Client: A phenylalanine lies among the aliphatic side chains on the helical face of my target, the phosphatase-like domain of a bacterial beta-lactamase hydrolase-like protein. What should a minibinder offer this surface?

The target sequence is MTIPRIEDVRNFRQADERLITCGQPSEAQLAAARTAGVGVVINLALHNDPRYSLADERGSVEALGLTYRHIPVQFGRPAESDLLAFFDAMEEAGDRYVLVHCAANYRVTAFLGLYRHSRQGWSVERAFELMDSVWTPDRVWTDFIASMLAKHRG

The starting binder is NRRRLRRKIRKLIDEIRGAAKALRQALREAGGDRRQARDVIEFLIRYLIRFGEKLLRQLLNGDDDDDDDDEAQ

Modelled complex:
């Protein structure tokens, strides 16, 4: 019997000591995240495809005693309002250990780069290093990031 | 082969044009702020370099890895 590990989730990254980013965890992997000390789960996936989504991720996360935030981001059409909601969720989490996920850590690493730049003052180079380790954004996401950098000062 | 090279060149040209359009639009949104303009320019330059490196790897290896998963959500 294999013990499920949060580190085995698709594109897992320990983004800092109190922040995990990854693709979609299983219910067992969410329980492993709780055991590791995670207190907040933020989901940026649409979470509407039963082949890859959990049946009731909110229920599963809350049954573990964790705070859950769902900000469904359309991969083909990310919106500024989604980004601002993500900023609020990160700041509401405070000092708690946070897991942020989507399907593949694509949306998450793009949003995190913007957060680290615009709200935490990181340089562009440093803010997007994590994203660069996971994927190269397409034209839609490149245009979105450029627009958000123009609107939200770092 | 000559057709693969032409497609890669066209793809690169299209990305440069797309980046230039994105830059013009972002600069209008920044409203003349020099720091925001610099950040946008820096990001787009880094992206074009990475895109060009990806295309070069594809040409050298013969790979064509434009395949995106449906689950990249």
């Amino acid at each position: 019997m294999t013990i499920p590990r949060i580190e085995d989730v698709r594109n897992f990254r320990q983004a800092d000591e109190r922040l995990i980013t990854c693709g979609q965890p299983s219910e067992a992997q969410l329980a492993a995240a709780r055991t590791a000390g995670v207190g907040v789960v933020i989901n940026l996936a649409l979470h509407n495809d039963p082949r890859y989504s959990l049946a009731d991720e909110r229920g599963s996360v809350e049954a573990l005693g964790l705070t859950y935030r769902h900000i469904p981001v359309q991969f083909g059409r990310p919106a500024e309002s989604d980004l601002l909601a993500f900023f609020d969720a990160m700041e509401e989490a405070g000092d708690r250990y946070v897991l942020v996920h989507c399907a593949a850590n694509y949306r998450v690493t793009a949003f995190l780069g913007l957060y680290r730049h615009s709200r935490q003052g990181w340089s562009v180079e440093r803010a997007f290093e994590l994203m660069d380790s996971v994927w190269t954004p397409d034209r839609v996401w490149t245009d979105f990031i450029a627009s958000m950098l123009a609107k939200h000062r770092g | 082969n000559r057709r693969r090279l032409r497609r890669k060149i066209r793809k690169l040209i299209d990305e440069i044009r797309g980046a230039a359009k994105a830059l013009r639009q972002a600069l209008r949104e920044a409203g003349g702020d020099r720091r925001q303009a610099r950040d946008v320019i820096e990001f787009l330059i880094r992206y074009l370099i990475r895109f060009g490196e990806k295309l070069l790897r594809q040409l050298l290896n013969g790979d064509d890895d434009d395949d995106d998963d449906d689950e990249a959500q």

Consultant: That residue is the target's Phe128. The binder covers this face with its helices, while its acidic tail reaches toward the target's Arg10. All structures and effects here are a prediction model's expectations, and real binding may differ.

Client: What does the D39S/Q73N mutant do?

Consultant: Predicted affinity is about the same, so the starting binder stays. Ser39 keeps the hydrogen bond to the target's His117 but gives up packing there and on Val124. In the tail, Asn73 turns glancing contacts into hydrogen bonds with the target's Leu46, Asn48, Ser53 and Arg107, for no net benefit.

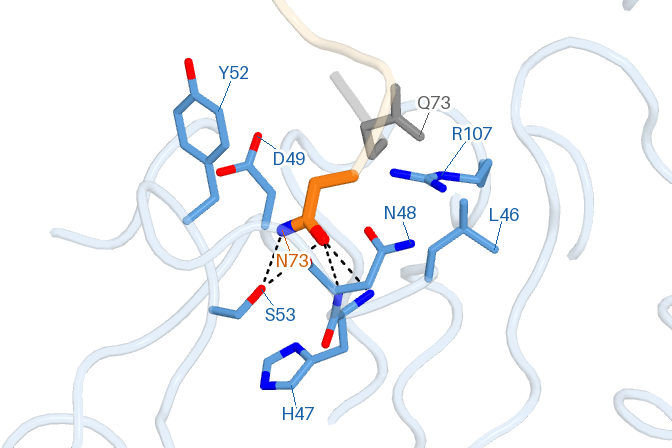
Q73N near the target's Leu46, Asn48, Ser53 and Arg107, with the old binder overlaid on the new pose: old side chain gray, new orange, target residues blue. Throughout, dashed lines are the polar contacts of just the one model drawn; the text goes by what most predictions agree on, which may be fewer bonds.

Client: And E42N/D69G?

Consultant: Again, predicted affinity hardly moves. Asn42 leaves the target's Val124 and removes a negative charge near its Glu125, while Gly69 loses a salt bridge to its Arg10. Relieved repulsion may offset the lost contacts. Neither swap is kept.

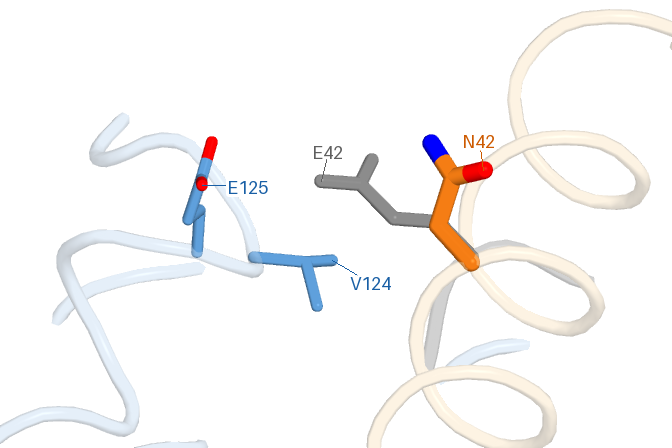
E42N beside the target's Val124 and Glu125.

Client: What about R50N/E71A?

Consultant: Predicted affinity is higher, making this the best design so far. On the second helix, Asn50 replaces a salt bridge to the target's Asp132 with a hydrogen bond. In the tail, Glu71 only grazed the target, whereas Ala71 nestles against its Tyr106 and makes a backbone hydrogen bond to its Arg107. A small residue may let the tail settle closer, though either swap could be responsible.

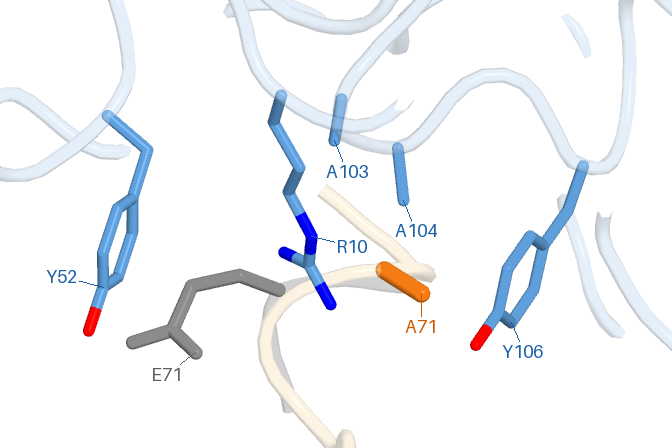
E71A among the target's Tyr52, Ala103, Ala104 and Tyr106.

Client: How does F43Q/Q73N compare with that?

Consultant: Predicted affinity is much lower, and the model cannot place the binder reliably. Phe43, on the second helix, had filled the target's hydrophobic patch of Val124, Phe128, Met131, Thr142, Ile145 and Leu149. Polar glutamine probably suits that patch poorly. Q73N was tolerated earlier, albeit in a different tail, so suspicion falls on F43Q.

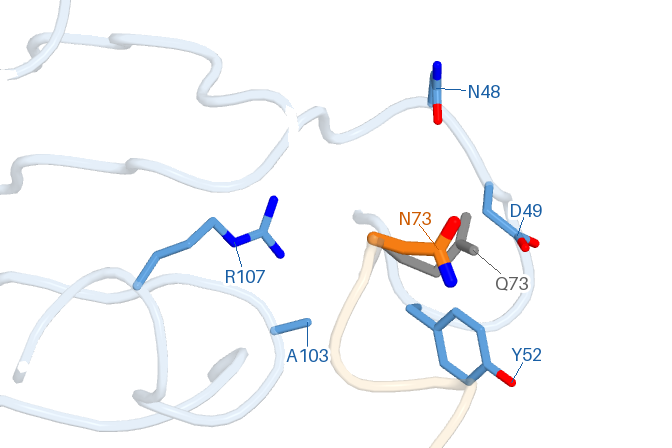
Q73N near the target's Asn48, Asp49, Tyr52 and Arg107.

Client: What happens with Q36H/D68W?

Consultant: There is no real change in predicted affinity, and both are set aside. His36 preserves the hydrogen bond to the backbone of the target's Ala150. Trp68 exchanges a salt bridge to the target's Arg10 and a hydrogen bond to its Tyr106 for packing around its Phe75, Tyr106 and Trp135, perhaps an even trade.

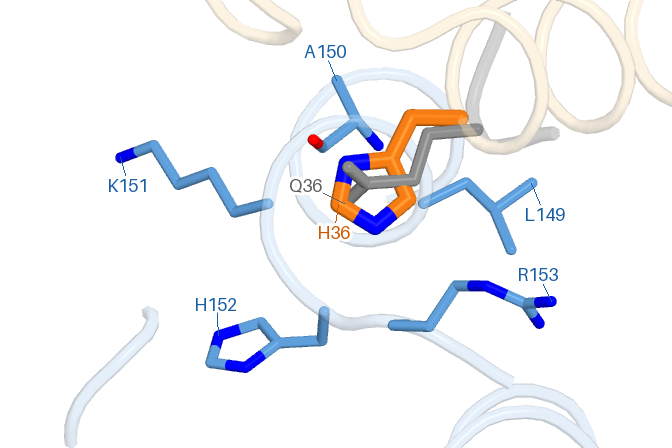
Q36H beside the target's Ala150 and Arg153.

Client: And E42T/D70E?

Consultant: Predicted affinity stays level, so the best design so far stands. Thr42 rests on the target's Val124 and Glu125 without a competing charge. Glu70 does what aspartate did, pairing with the target's Arg10 and lying against its Tyr52.

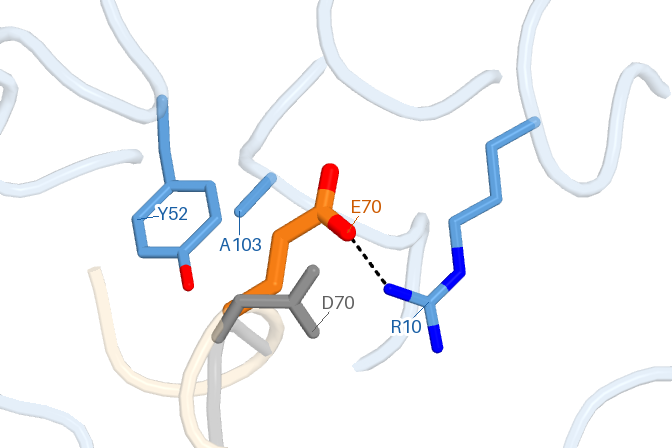
D70E with the target's Arg10, Tyr52 and Ala103.

Client: Where does E29Q/A30R/A72M land?

Consultant: This mutant has lower predicted affinity. On the first helix, Gln29 loses the hydrogen bond to the target's Ser147 and packing on its Lys151, though Arg30 reaches its Ala150. Met72 gives up contact with the target's Phe75 and a backbone hydrogen bond to its Arg107. Either region could account for the drop.

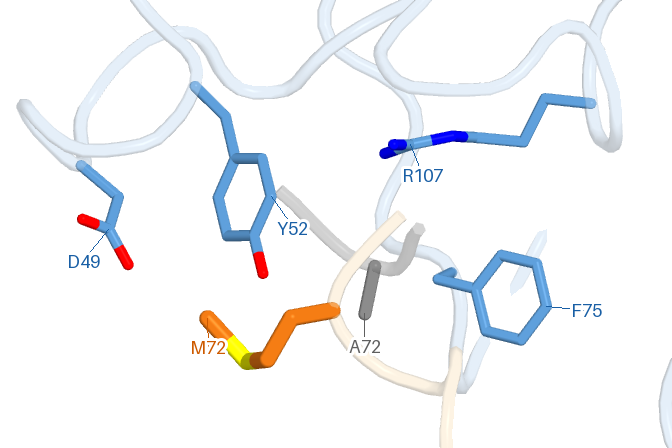
A72M near the target's Phe75 and Arg107.

Client: What comes of D39L/Y47L?

Consultant: Predicted affinity is far lower. Leu39 still touches the target's His117 but cannot hydrogen bond to it, as aspartate and serine both did. Leu47 retains the target's Pro137 and Thr142 but loses its Thr136. Removing polar groups from the patch's rim may be costly, but the swaps' effects cannot be separated.

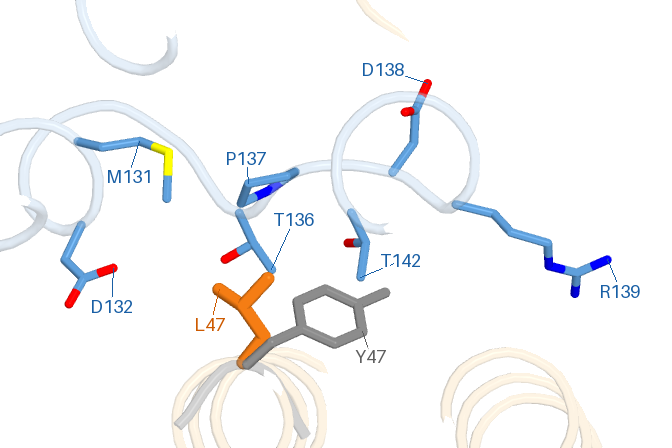
Y47L near the target's Thr136, Pro137 and Thr142.

Client: How about E29D/F51Y?

Consultant: The pair leaves predicted affinity essentially unchanged and is not adopted. The shorter Asp29 only brushes the target's Ser147 and Lys151, and Tyr51 sits on its Thr136 as phenylalanine did. The binder's hydrogen bond to Ser147 therefore looks dispensable.

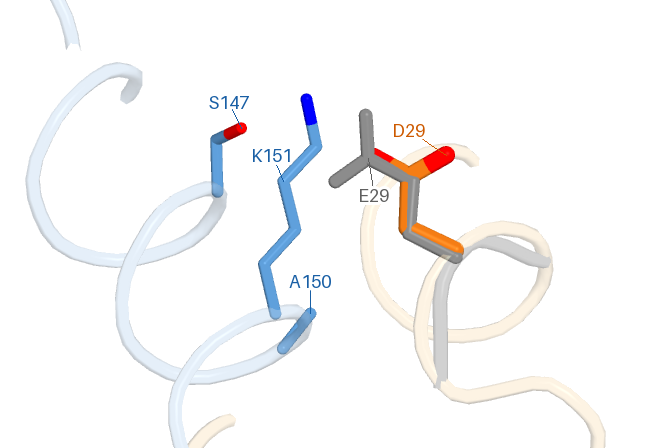
E29D beside the target's Ser147, Ala150 and Lys151.

Client: What does D33S/D70E give?

Consultant: Higher predicted affinity, and it becomes the best design so far. Glu70 again keeps the target's Arg10 and Tyr52. Ser33, in the loop between the helices, loses a salt bridge to the target's Arg153, while the binder's Gln36 regains packing on its Ala150. D70E brought no gain alongside E42T, which points tentatively to D33S, but the contacts do not clearly explain why.

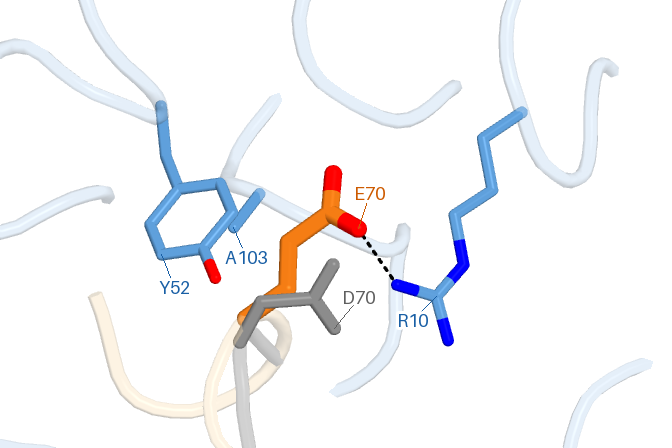
D70E beside the target's Arg10 and Tyr52.

Client: Building on that, what about A26L/F43S?

Consultant: Predicted affinity is much lower, with no trustworthy binding arrangement. Serine is probably too small and polar to replace Phe43 in the hydrophobic patch. Leucine may also crowd the spot where the binder's Ala26 met the target's Ala146, so both could contribute.

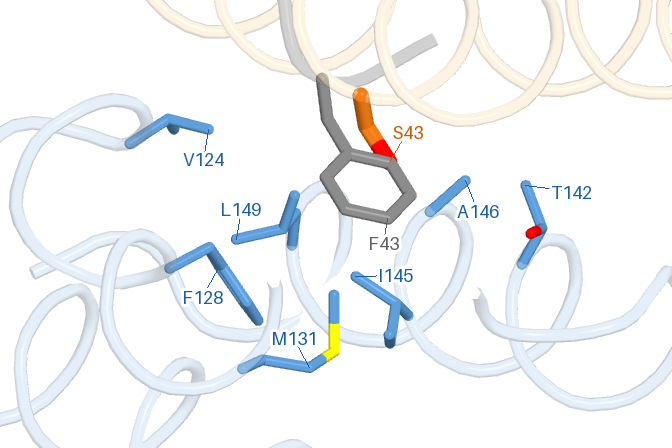
F43S facing the target's Phe128, Met131, Ile145 and Leu149.

Client: And V40T/K54Y?

Consultant: Here predicted affinity is far lower. Val40 lay against the target's Ala146, Leu149 and Ala150, whereas Thr40 retains only Ala146. Threonine has valine's shape, but its hydroxyl plausibly suits that nonpolar surface badly. Tyr54 also loses most of lysine's contact with the target's Thr136, so the cause may be shared.

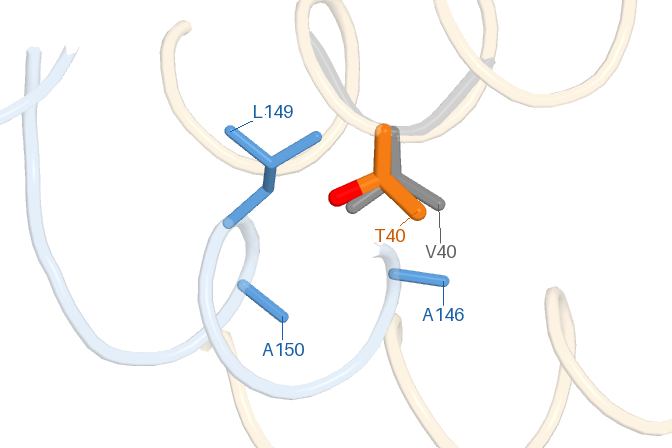
V40T against the target's Ala146, Leu149 and Ala150.

Client: How does R46A/F51W/E70L fare?

Consultant: Its predicted affinity is lower. Ala46 abandons the salt bridge to the target's Asp132, and Leu70 packs against the target's Arg10 without pairing with its charge. Trp51 stays on the target's Thr136. Losing those polar partnerships is a plausible cause.

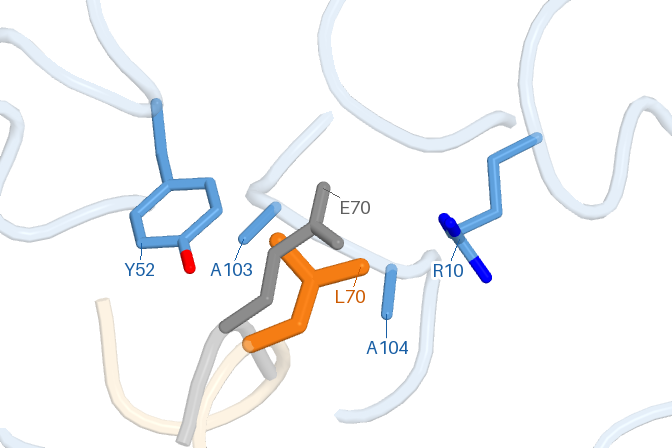
E70L among the target's Arg10, Tyr52 and Ala103.

Client: What about A26V/E42L?

Consultant: Predicted affinity ends up much lower. Val26 shifts from the target's Ala146 to its Ala150, Leu42 makes no lasting contact, and the binder's Glu29, Ala30 and Leu44 all lose interactions. Since position 42 tolerated asparagine and threonine, I suspect the branched valine disturbs a tight fit between helices.

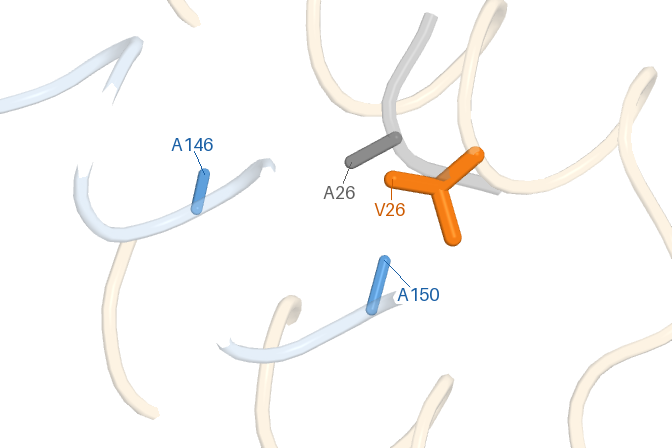
A26V beside the target's Ala146 and Ala150.

Client: And R35Y/Y47N/D68E?

Consultant: Together they give lower predicted affinity. Tyr35 loses a hydrogen bond to the backbone of the target's Gly154. Asn47 hydrogen bonds to the target's Thr142 but gives up the ring's packing, and Glu68 lets go of its Arg10 and Tyr106. No single loss can be blamed.

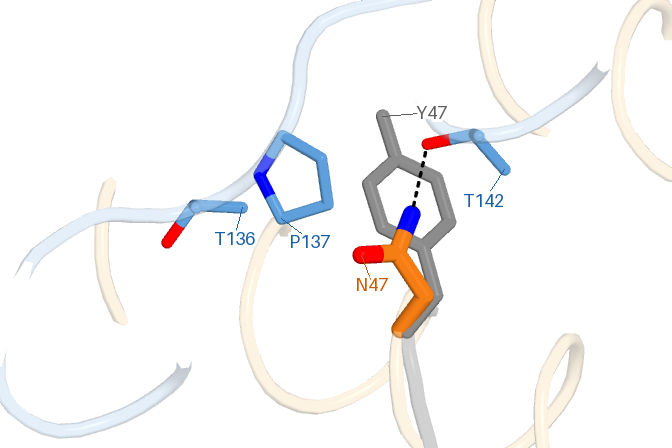
Y47N near the target's Thr136, Pro137 and Thr142.

Client: What is the effect of D14P/E15D?

Consultant: Predicted affinity is far lower. Both positions engaged the target's Arg139: Pro14 loses a backbone hydrogen bond, and the shorter Asp15 loses the salt bridge. Proline also lacks the amide hydrogen that a helix relies on, so it may distort the binder's first helix.

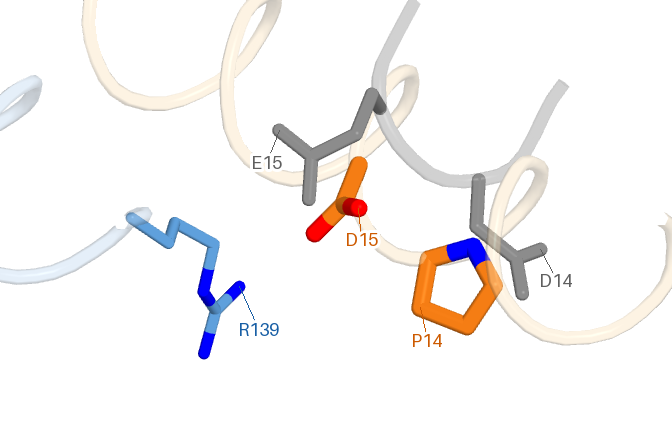
D14P/E15D beside the target's Arg139.

Client: What about E15W/R46H/Y47Q?

Consultant: Predicted affinity holds about steady, and none is kept. Trp15 swaps the salt bridge to the target's Arg139 for a backbone hydrogen bond. His46 hydrogen bonds to the target's Asp132, and Gln47 packs only on its Pro137. Apparently neither salt bridge nor the tyrosine is essential, which suggests that partner swaps contributed to the earlier drops at these positions.

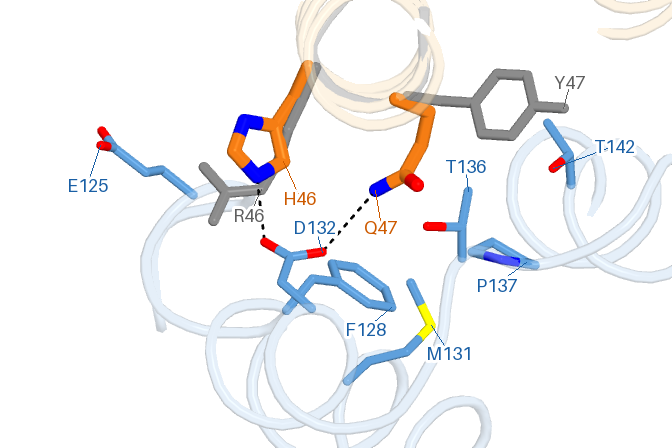
R46H/Y47Q near the target's Asp132 and Pro137.

Client: And A19T/D69E/A72R?

Consultant: This mutant has higher predicted affinity and is now the best design so far. Ala19 only skimmed the target's Arg139, but Thr19 hydrogen bonds to it. Glu69 makes a salt bridge to the target's Arg51 that aspartate did not, despite approaching its Asp49. Arg72 keeps the contact with the target's Phe75. The new polar links may explain the gain, though neither is isolated.

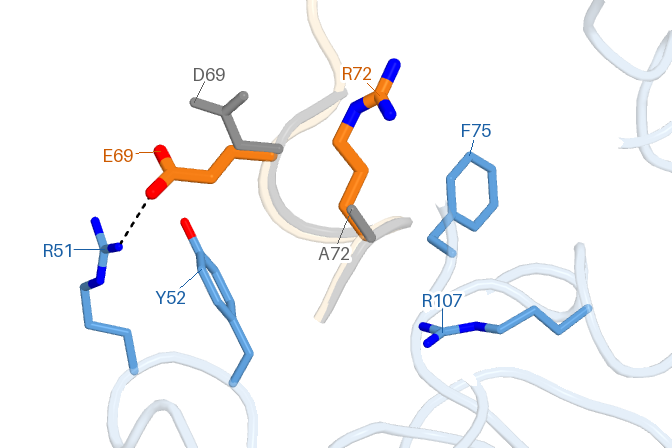
D69E/A72R near the target's Arg51, Tyr52 and Phe75.

Client: What does T19Q/A71W do to it?

Consultant: Predicted affinity is much lower. Gln19 hydrogen bonds to the target's Thr142 instead of its Arg139. Trp71 adds packing on the target's Arg10, Tyr52 and Ala104, but the binder's Asp68 loses its links to Arg10 and Tyr106. The bulky ring may displace its neighbor, although T19Q could also matter.

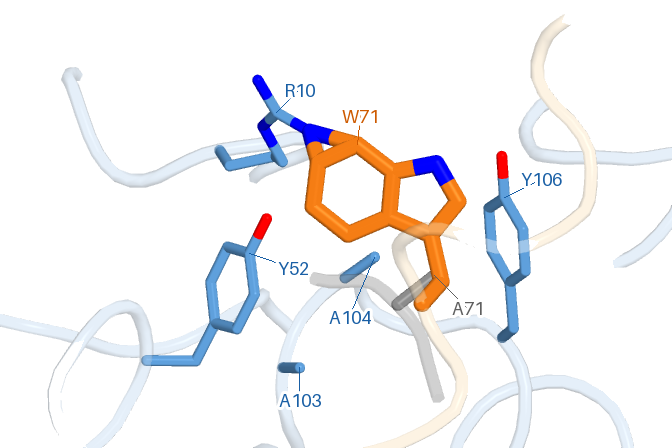
A71W among the target's Arg10, Tyr52, Ala104 and Tyr106.

Client: Which design is best overall?

Consultant: The one combining R50N/E71A, D33S/D70E and A19T/D69E/A72R. Its predicted affinity is far higher than the starting binder's, and its interface is modelled with confidence.

Its sequence is NRRRLRRKIRKLIDEIRGTAKALRQALREAGGSRRQARDVIEFLIRYLINFGEKLLRQLLNGDDDDDDEEARQ

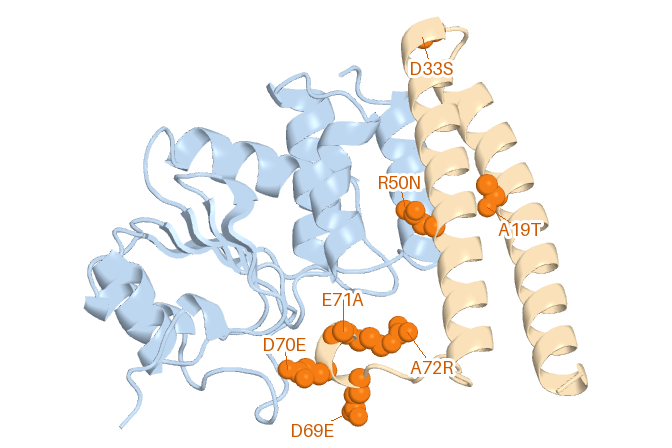
The final complex, with the target pale blue, the binder pale orange and side chains that differ from the start as orange spheres.

Client: So what does this target want from a binder?

Consultant: The predictions favor a hydrophobic center, with the binder's Phe43 in the patch around the target's Phe128, Val40 against its Leu149, and a small Ala26 against its Ala146. Around that, they favor hydrogen bonding from binder position 39 to the target's His117, from 46 and 50 to its Asp132, and from Thr19 to its Arg139. In the tail, they favor acids at 68 and 70 for the target's Arg10, Glu69 for its Arg51, and a small Ala71 against its Tyr106.

They disfavor polar residues at binder positions 40 and 43, extra bulk at 26 or 71, and proline in the first helix. Since the swaps came in groups, each of these preferences is an inference.